Mutating a nanobody against a Petrotoga ParE-like toxin

The target is a type II bacterial toxin-antitoxin system ParE-like toxin domain-containing protein from Petrotoga: MGEREENLQELSPKQLKEEIIKALENQPFPIFKRSLKNINNRNLLLKILESVLEINYDYTIGEMKTGNLRGIRAYKFIHDSVSYRLSYYVVNDGKIIITYIDIMKREDSYDNLKKYFQSRKSVLKQINEKGI

The starting nanobody, numbered sequentially along its chain, is: QVQLVESGGGLVQAGGSLRLSCAASGFTSNILATHWYRQAPGKEREWVAAIFSIMGTTHYADSVKGRFTISRDNAKNTVYLQMNSLKPEDTAVYYCNVRELLRGGRNYNYWGQGTQVTVSA

Predicted starting complex, target first:
Amino acid sequence: MGEREENLQELSPKQLKEEIIKALENQPFPIFKRSLKNINNRNLLLKILESVLEINYDYTIGEMKTGNLRGIRAYKFIHDSVSYRLSYYVVNDGKIIITYIDIMKREDSYDNLKKYFQSRKSVLKQINEKGI
Amino acid sequence: QVQLVESGGGLVQAGGSLRLSCAASGFTSNILATHWYRQAPGKEREWVAAIFSIMGTTHYADSVKGRFTISRDNAKNTVYLQMNSLKPEDTAVYYCNVRELLRGGRNYNYWGQGTQVTVSA
Repeated sequence: MGEREENLQELSPKQLKEEIIKALENQPFPIFKRSLKNINNRNLLLKILESVLEINYDYTIGEMKTGNLRGIRAYKFIHDSVSYRLSYYVVNDGKIIITYIDIMKREDSYDNLKKYFQSRKSVLKQINEKGI
Repeated sequence: QVQLVESGGGLVQAGGSLRLSCAASGFTSNILATHWYRQAPGKEREWVAAIFSIMGTTHYADSVKGRFTISRDNAKNTVYLQMNSLKPEDTAVYYCNVRELLRGGRNYNYWGQGTQVTVSA
């Protein structure tokens, strides 16, 4: 059969997005896929993939938000001098379950999350109660 | 033909140091992460440290944080685990694990044969 596509540096943006989706444990929030669709920089996509794999391995590396966003974690990484946040939450329901929320730039992350959850208050309440 | 060869294990007194090496061959540039695990007799295999290739980030188990350092030499395609201030509790067979990512195929993980570390009191 054909050779594996052997080199991550040679994967197209479309292929990298597919690898990111495969690396997720659960379906992410719809806004995650929308944000990912709008990213076509290969190096940024590689950093997102790596960040997902790091979080899957150790979910505590993302900083827990406080206040109204309690239970949501954000993992920081840098691309081209811009700070990004990869947001997710974690529950222990007999096993650790990680659900990814969004990928966003640092300066807007808190306000964007608050806005997103204005119409999803019951989901946020569950995250506040169960998120670890 | 993917091959991982660990080396650098041995017998050392408590408080001493060892440097483990994990030399990888048969990989091109699709390695995303290299991990060290260890397994003491009668215990489950436990994760120790990881280094990620794209951003160079490192992660450590709480039991080794501050004492162990993972690093990578890209020219030699080798990952190191510098183990300082060793304790008898660090006695174990240490395994290198390489995560290769390309597709949803099986066997994304490759394991070495292990190297014994024995720390005497």

Every structure and binding change described here is a computational prediction, not a laboratory observation.

Problem: With the starting nanobody as the baseline, what do M55N in CDR2 and L102R in CDR3 do?

Solution: Predicted binding is much weaker. In the baseline, the binder's Met55 rests against target Lys47, Glu50 and Phe77, and its Leu102 against target Arg4 and Glu5. The variant has no reliable placement on the target. Losing nonpolar packing is a plausible cause, but either mutation could be responsible.

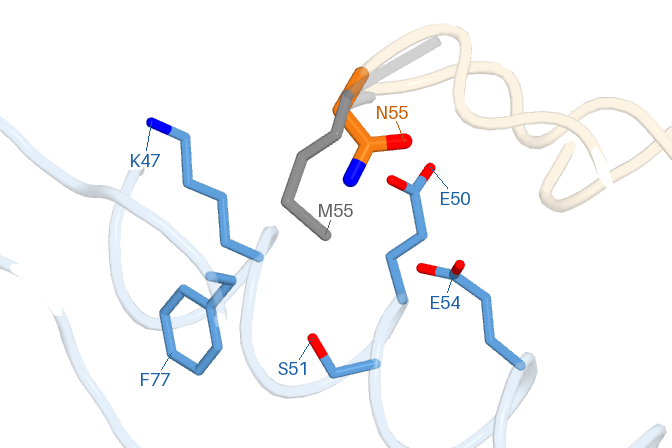
M55N overlaid on the baseline pose, with the old side chain gray, the new one orange, and target Lys47, Glu50 and Phe77 among the blue residues. The close-ups each come from a single predicted structure, whose polar contacts are dashed; the text goes by what most predictions agree on, which may be fewer bonds.

Problem: Does T28K, which adds a positive charge to CDR1, make a difference?

Solution: Predicted binding is about the same, and the baseline stays. Neither threonine nor lysine holds a steady contact with the target. Elsewhere, binder Tyr37 loses its hydrogen bond to target Tyr57 and binder Ile54 leaves target Lys47, at little apparent cost.

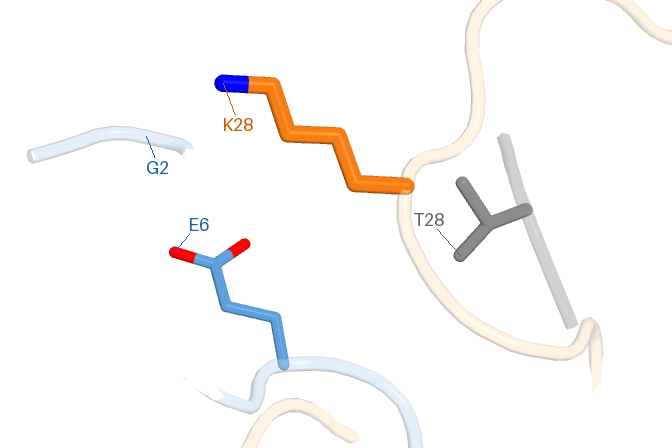
T28K, with target Gly2 and Glu6.

Problem: What happens when M55N is paired with L102Y?

Solution: This variant is predicted to bind much worse. Binder position 55 becomes shorter and polar, while position 102 gains a bulky ring. The modelled complex is too uncertain to show new contacts, so the effect of the tyrosine cannot be separated from that of the asparagine.

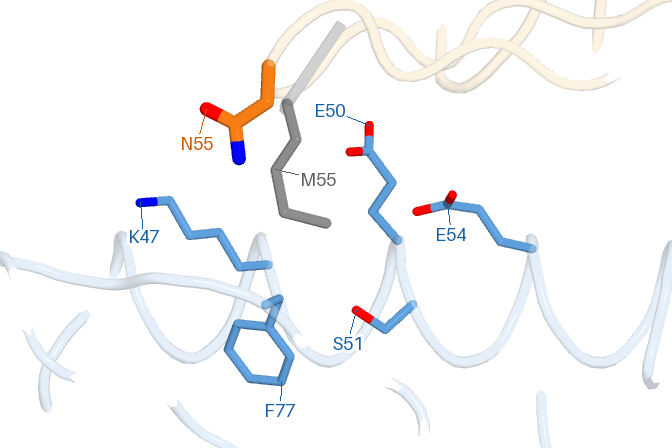
M55N overlaid on the baseline pose, near target Lys47, Glu50 and Phe77.

Problem: How does F52H, which trades one ring for another in CDR2, fare?

Solution: It is expected to hurt badly. The binder's Phe52 lies against Glu50, Leu53 and Glu54 on a target helix, and with histidine no dependable pose emerges. The smaller, more polar ring probably covers the leucine and the glutamates' carbon stems less well.

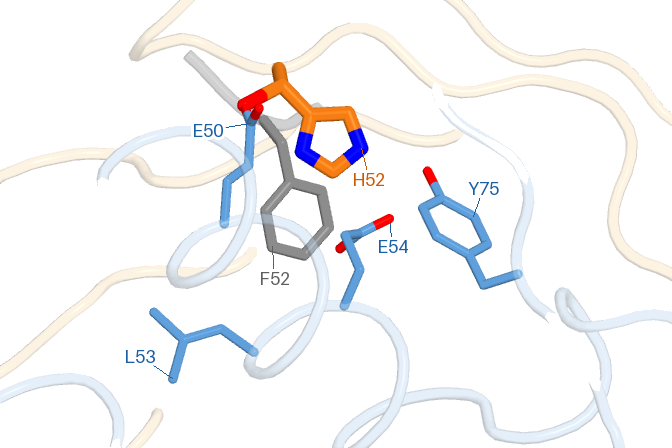
F52H, with target Glu50, Leu53, Glu54 and Tyr75.

Problem: What does L102E do on its own in CDR3?

Solution: It is predicted to weaken binding sharply. The leucine that lay against target Arg4 and Glu5 is gone, and the nanobody can no longer be placed with confidence. A moderately sized nonpolar side chain may suit this spot, whereas glutamate brings a negative charge close to target Glu5 and Glu6.

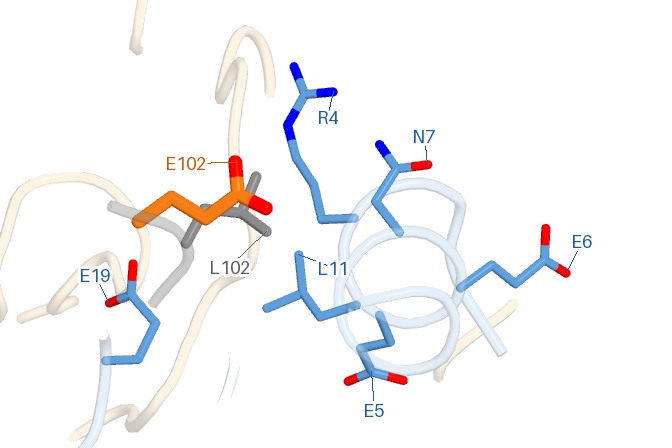
L102E, with target Arg4, Glu5, Glu6 and Glu19.

Problem: What follows from G56S in CDR2 together with L101V in CDR3?

Solution: The pair is predicted to bind far worse. In the baseline, binder Gly56 only grazes target Glu50, while binder Leu101 sits against target Leu49. Valine may be too short to reach, or serine may strain a turn that favors glycine, but without a trustworthy pose both remain guesses.

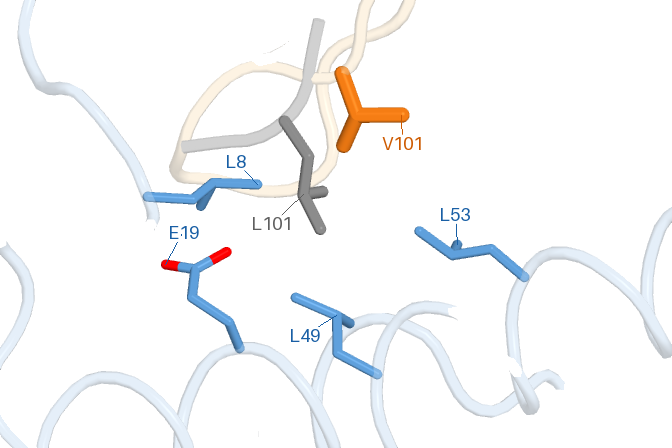
L101V, with target Leu8, Glu19, Leu49 and Leu53.

Problem: What is the effect of reversing a CDR3 charge with R99E?

Solution: Predicted binding is much stronger, and this variant becomes the baseline. The binder's Arg99 has no steady partner, whereas Glu99 lies against target Tyr57 and hydrogen-bonds to it. A carboxylate is a good acceptor for a tyrosine hydroxyl.

The benefit may also come from the surrounding loops settling. Binder Asn30, Leu101 and Arg103 gain packing against target Asn7, Leu53 and Glu19, respectively. In exchange, target Tyr57 loses its hydrogen bond with binder Tyr37 and its packing with binder Trp47.

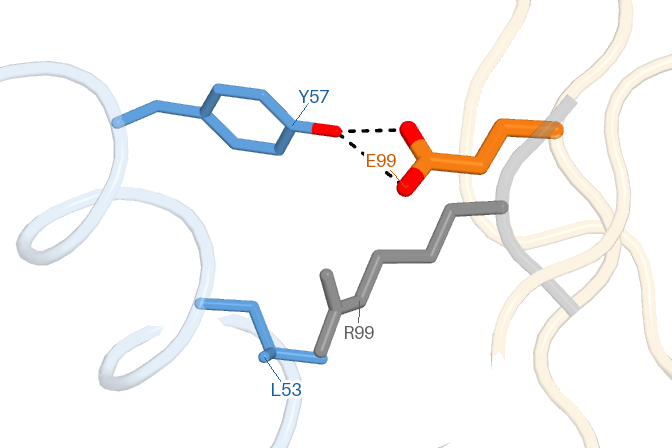
R99E, with target Leu53 and Tyr57.

Problem: How do L32I in CDR1 and N107T in CDR3 change things?

Solution: They are expected to help, and both join the baseline. Binder Ile32 keeps leucine's contact with target Leu53 and adds target Glu50, perhaps because its different branching fits the helix more closely. Binder position 107 goes from brushing target Tyr57 to having no steady contact. Target Glu5 also loses its packing with binder Leu102 and its salt bridge with binder Arg106. Neither mutation can be credited alone.

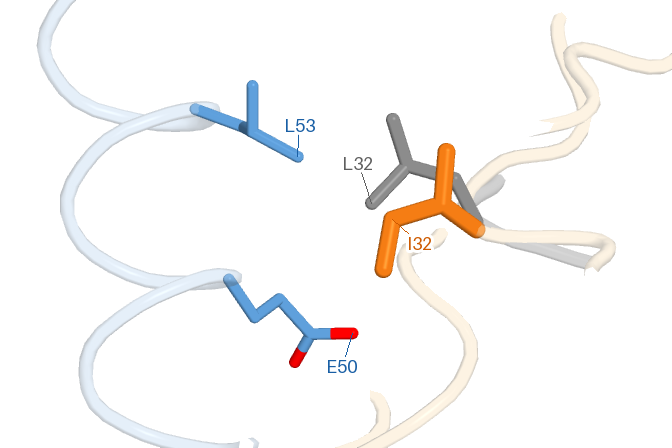
L32I, with target Glu50 and Leu53.

Problem: What about N30I in CDR1 with R103A in CDR3?

Solution: Together they are predicted to weaken binding greatly. The binder's Asn30 hydrogen-bonds to the backbone of target Glu6 and Leu8, while isoleucine only leans on target Leu8 and Gln9. The binder's Arg103 forms salt bridges with target Glu6 and Glu19 and lies along target Leu11, while alanine just touches Glu6. Both sites trade polar bonds for packing, which likely outweighs a new hydrogen bond from binder Tyr110 to target Arg4.

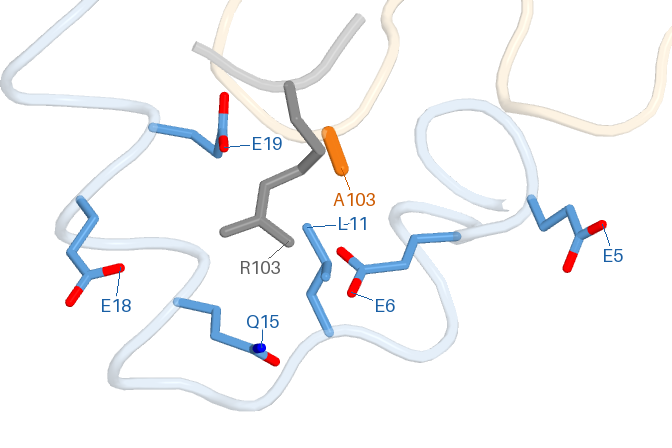
R103A, with target Glu6, Leu11, Glu18 and Glu19.

Problem: How does CDR2 respond to the neighboring mutations I54Y and M55R?

Solution: Predicted binding is far weaker. Between them, binder Ile54 and Met55 cover target Leu46, Lys47, Glu50 and Phe77, and their backbones hydrogen-bond to Glu50. The variant yields no credible pose. Larger side chains may crowd this close approach, and arginine may be repelled by target Lys47.

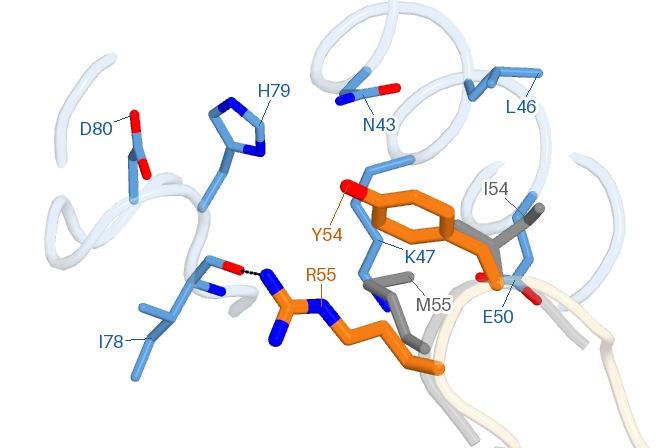
I54Y and M55R, with target Leu46, Lys47 and Glu50.

Problem: Does S29T, an extra methyl group in CDR1, matter?

Solution: Predicted binding is essentially unchanged, so the baseline keeps serine. The binder's Ser29 skims target Asn7, and threonine presses against it more fully. Binder Tyr37 also regains its hydrogen bond to target Tyr57, showing that added contacts need not improve a design.

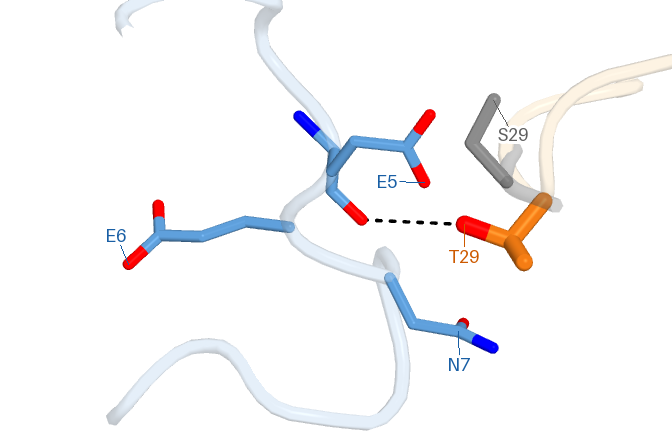
S29T, with target Glu5, Glu6 and Asn7.

Problem: What do N30S and I32E do together in CDR1?

Solution: They are expected to hurt severely, and the binder's position becomes uncertain. Serine may be too short to reproduce Asn30's bonds to the target backbone. Glutamate puts a negative charge where binder Ile32 meets target Leu53 and the already negative Glu50. Either could account for the loss.

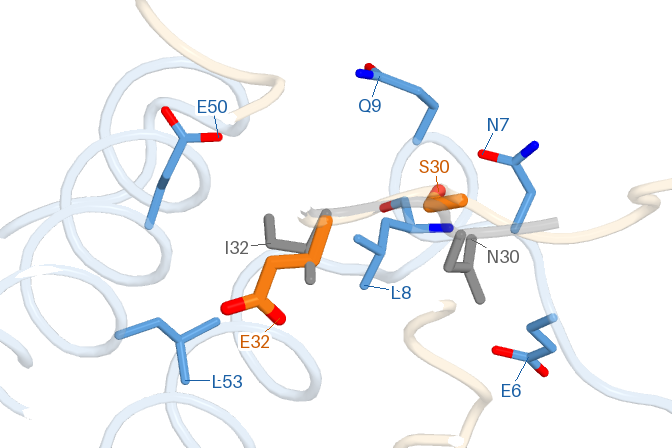
N30S and I32E overlaid on the baseline pose, with target Glu6, Leu8, Glu50 and Leu53.

Problem: How does H35N in CDR1 combine with T57Y in CDR2?

Solution: The variant is predicted to bind much worse. Binder His35 rests against target Tyr57, and asparagine replaces that packing with a hydrogen bond. At the binder's own position 57, tyrosine keeps threonine's contact with target Glu54 and adds target Phe77. Binder Tyr37 gains a hydrogen bond to target Tyr57, while binder Ile54 slips off target Lys47. These contacts do not explain so large a drop.

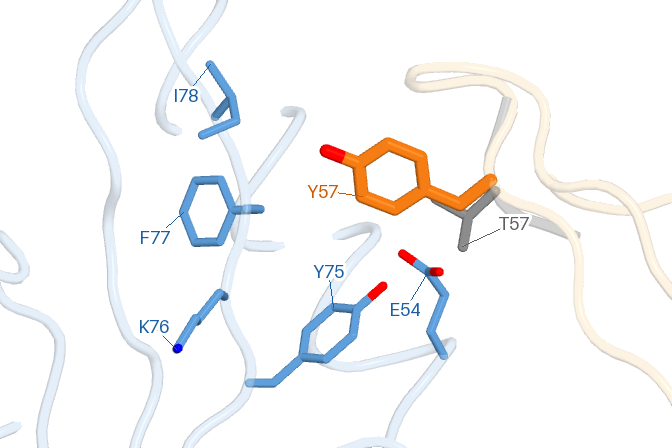
Binder mutation T57Y, with target Glu54, Tyr75 and Phe77.

Problem: What comes of N30G in CDR1 plus G104R in CDR3?

Solution: Predicted binding is weaker. Without a side chain, binder position 30 loses its bonds to the target backbone and only brushes target Asn7 and Leu8. Binder Arg104 keeps glycine's backbone hydrogen bond to target Glu19 and adds nothing. Binder Phe52 gains contact with target Leu53 as binder Leu101 loses it, and binder Arg103 stops packing against target Leu11 and Glu19. Both mutated loops may contribute.

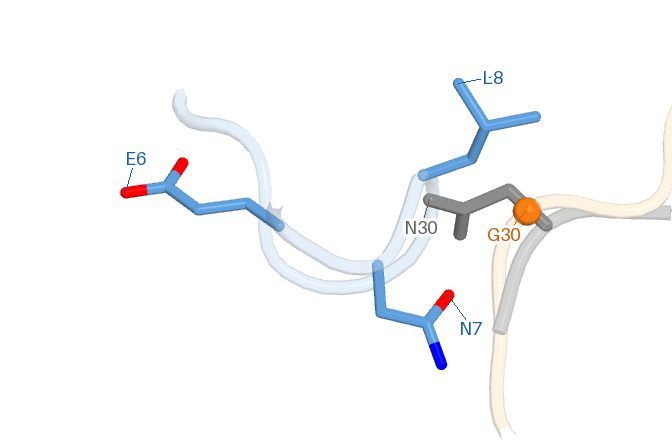
N30G, with target Glu6, Asn7 and Leu8.

Problem: How do M55Q in CDR2 and G105S in CDR3 fare?

Solution: They are predicted to strengthen binding, and the baseline takes both. Binder Gln55 gives up methionine's contact with target Phe77 but still lies along target Lys47 and Glu50. It adds hydrogen bonds to target Glu50, Ser51 and the backbone of Lys47.

Binder Ser105 keeps glycine's backbone bond to target Glu19, bonds further to that residue's side chain and backbone, and tucks against target Lys22 and Ala23. Both mutations add polar contacts with little extra bulk, which may explain the gain, though their shares are unknown.

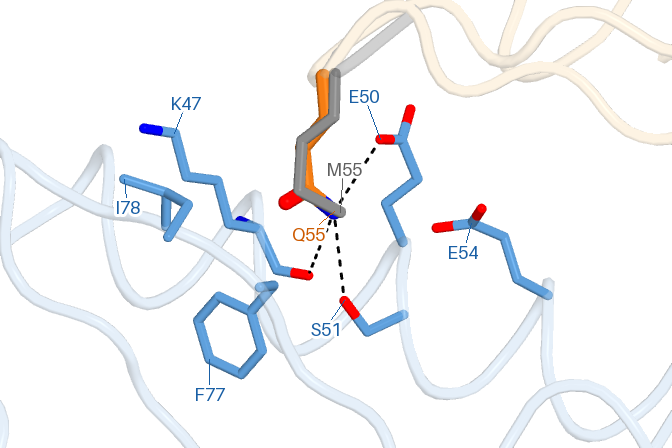
M55Q, with target Lys47, Glu50, Ser51 and Phe77.

Problem: What happens with rings in both CDR1 and CDR3, through N30Y and S105H?

Solution: This pair is expected to hurt a great deal. Binder Tyr30 touches target Gln9 but lacks asparagine's bonds to the target backbone. Binder His105 retains contact with target Ala23 while losing Lys22 and the hydrogen bonds to Glu19. Binder Ser29 also loses its bond to target Asn7, and binder Leu101 leaves target Leu53. The rings may be too large for these snug polar sites.

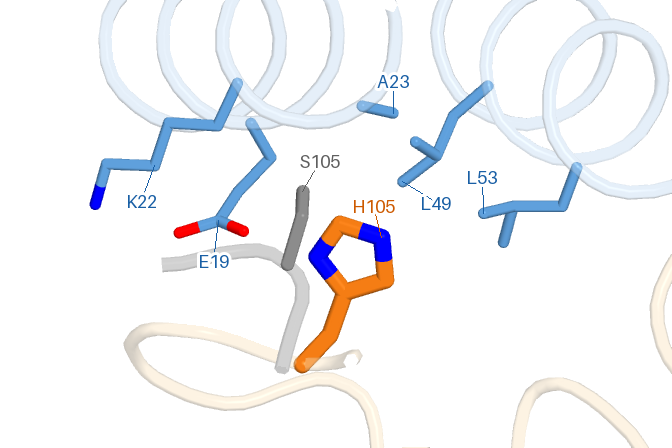
S105H, with target Glu19, Lys22 and Ala23.

Problem: What does Q55N, which shortens a CDR2 side chain by one carbon, do?

Solution: Predicted binding is much weaker. Binder Asn55 keeps most of glutamine's contacts and even adds a hydrogen bond to target Glu54, but it loses the bond to the backbone of target Lys47. That modest change only partly explains the result. Since methionine and glutamine are both accepted here and every asparagine variant fares poorly, reach probably matters.

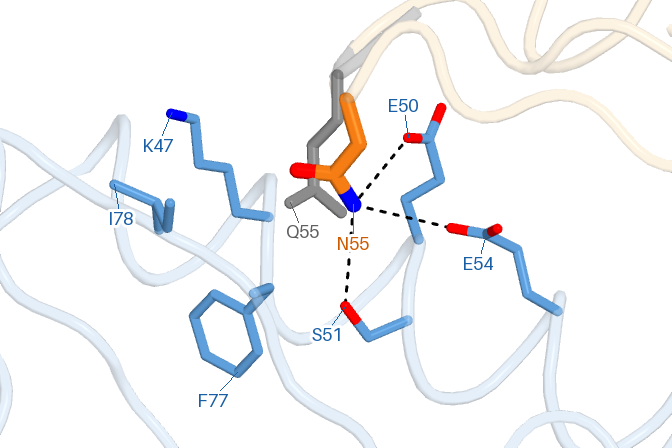
Q55N, with target Lys47, Glu50, Ser51 and Glu54.

Problem: What is the effect of N30Y in CDR1 alongside S53P in CDR2?

Solution: The variant is predicted to bind far worse. Binder Tyr30 leans on target Leu8 instead of bonding to the target backbone, and binder Ser29 loses its bond to target Asn7. Binder Ser53 hydrogen-bonds through its backbone to target Glu50, whereas proline, which has no backbone NH to donate, hardly reaches that residue. Either loop's loss could drive the result.

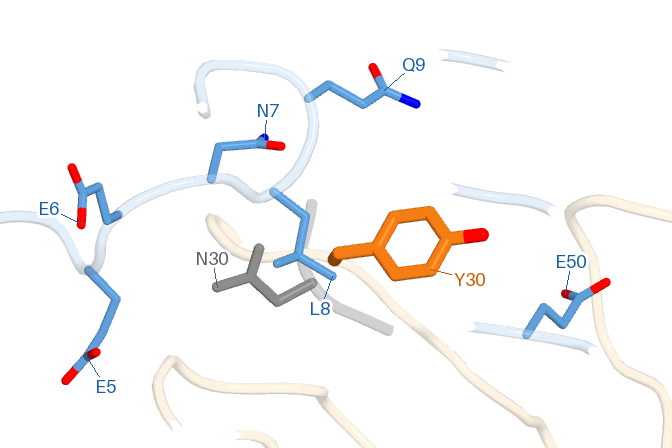
N30Y, with target Glu6, Asn7, Leu8 and Gln9.

The best design overall carries L32I, M55Q, R99E, G105S and N107T. Its interface is confidently modelled, and it is predicted to bind much better than the starting nanobody.

Its sequence is: QVQLVESGGGLVQAGGSLRLSCAASGFTSNIIATHWYRQAPGKEREWVAAIFSIQGTTHYADSVKGRFTISRDNAKNTVYLQMNSLKPEDTAVYYCNVEELLRGSRTYNYWGQGTQVTVSA

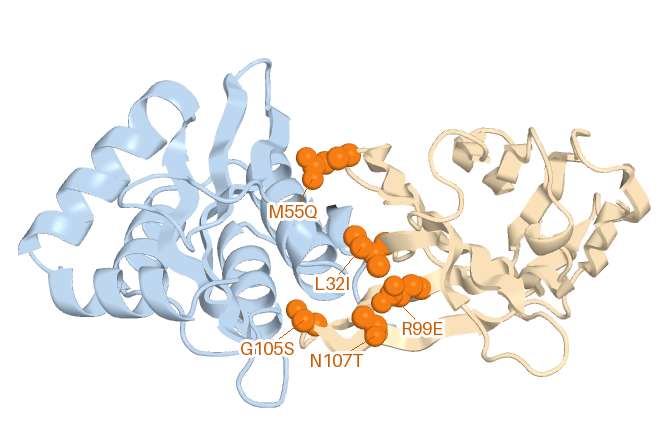
The whole final complex, with the target pale blue, the binder pale orange, and side chains that differ from the start as orange spheres.

Along the target helix from Leu46 to Tyr57, the predictions favor nonpolar packing edged with hydrogen bonds. Binder Ile32, Phe52, Ile54 and Leu101 supply the packing, with His35 against target Tyr57. The binder's backbone at positions 53 to 55 bonds to target Glu50, and its Thr57 and His59 bond to target Glu54. Binder position 55 suits a long, uncharged side chain such as glutamine. At position 99, glutamate is strongly favored over arginine, although its contact with target Tyr57 does not persist in the best design.

Toward the target's N-terminus, the predictions favor precise polar contacts: binder Asn30 for the backbone of target Glu6 and Leu8, binder Arg103 for target Glu6, Glu18 and Glu19, and small residues at binder positions 104 and 105 beside target Glu19.

The clearest things to avoid in the binder are histidine at 52, asparagine at 55 and glutamate at 102, each predicted to weaken binding greatly on its own. With less certainty, because the mutations come in pairs, the predictions also disfavor replacing Asn30 or Arg103, shortening Leu101, a negative charge at 32, proline at 53, and bulky rings at 54, 57 or 105.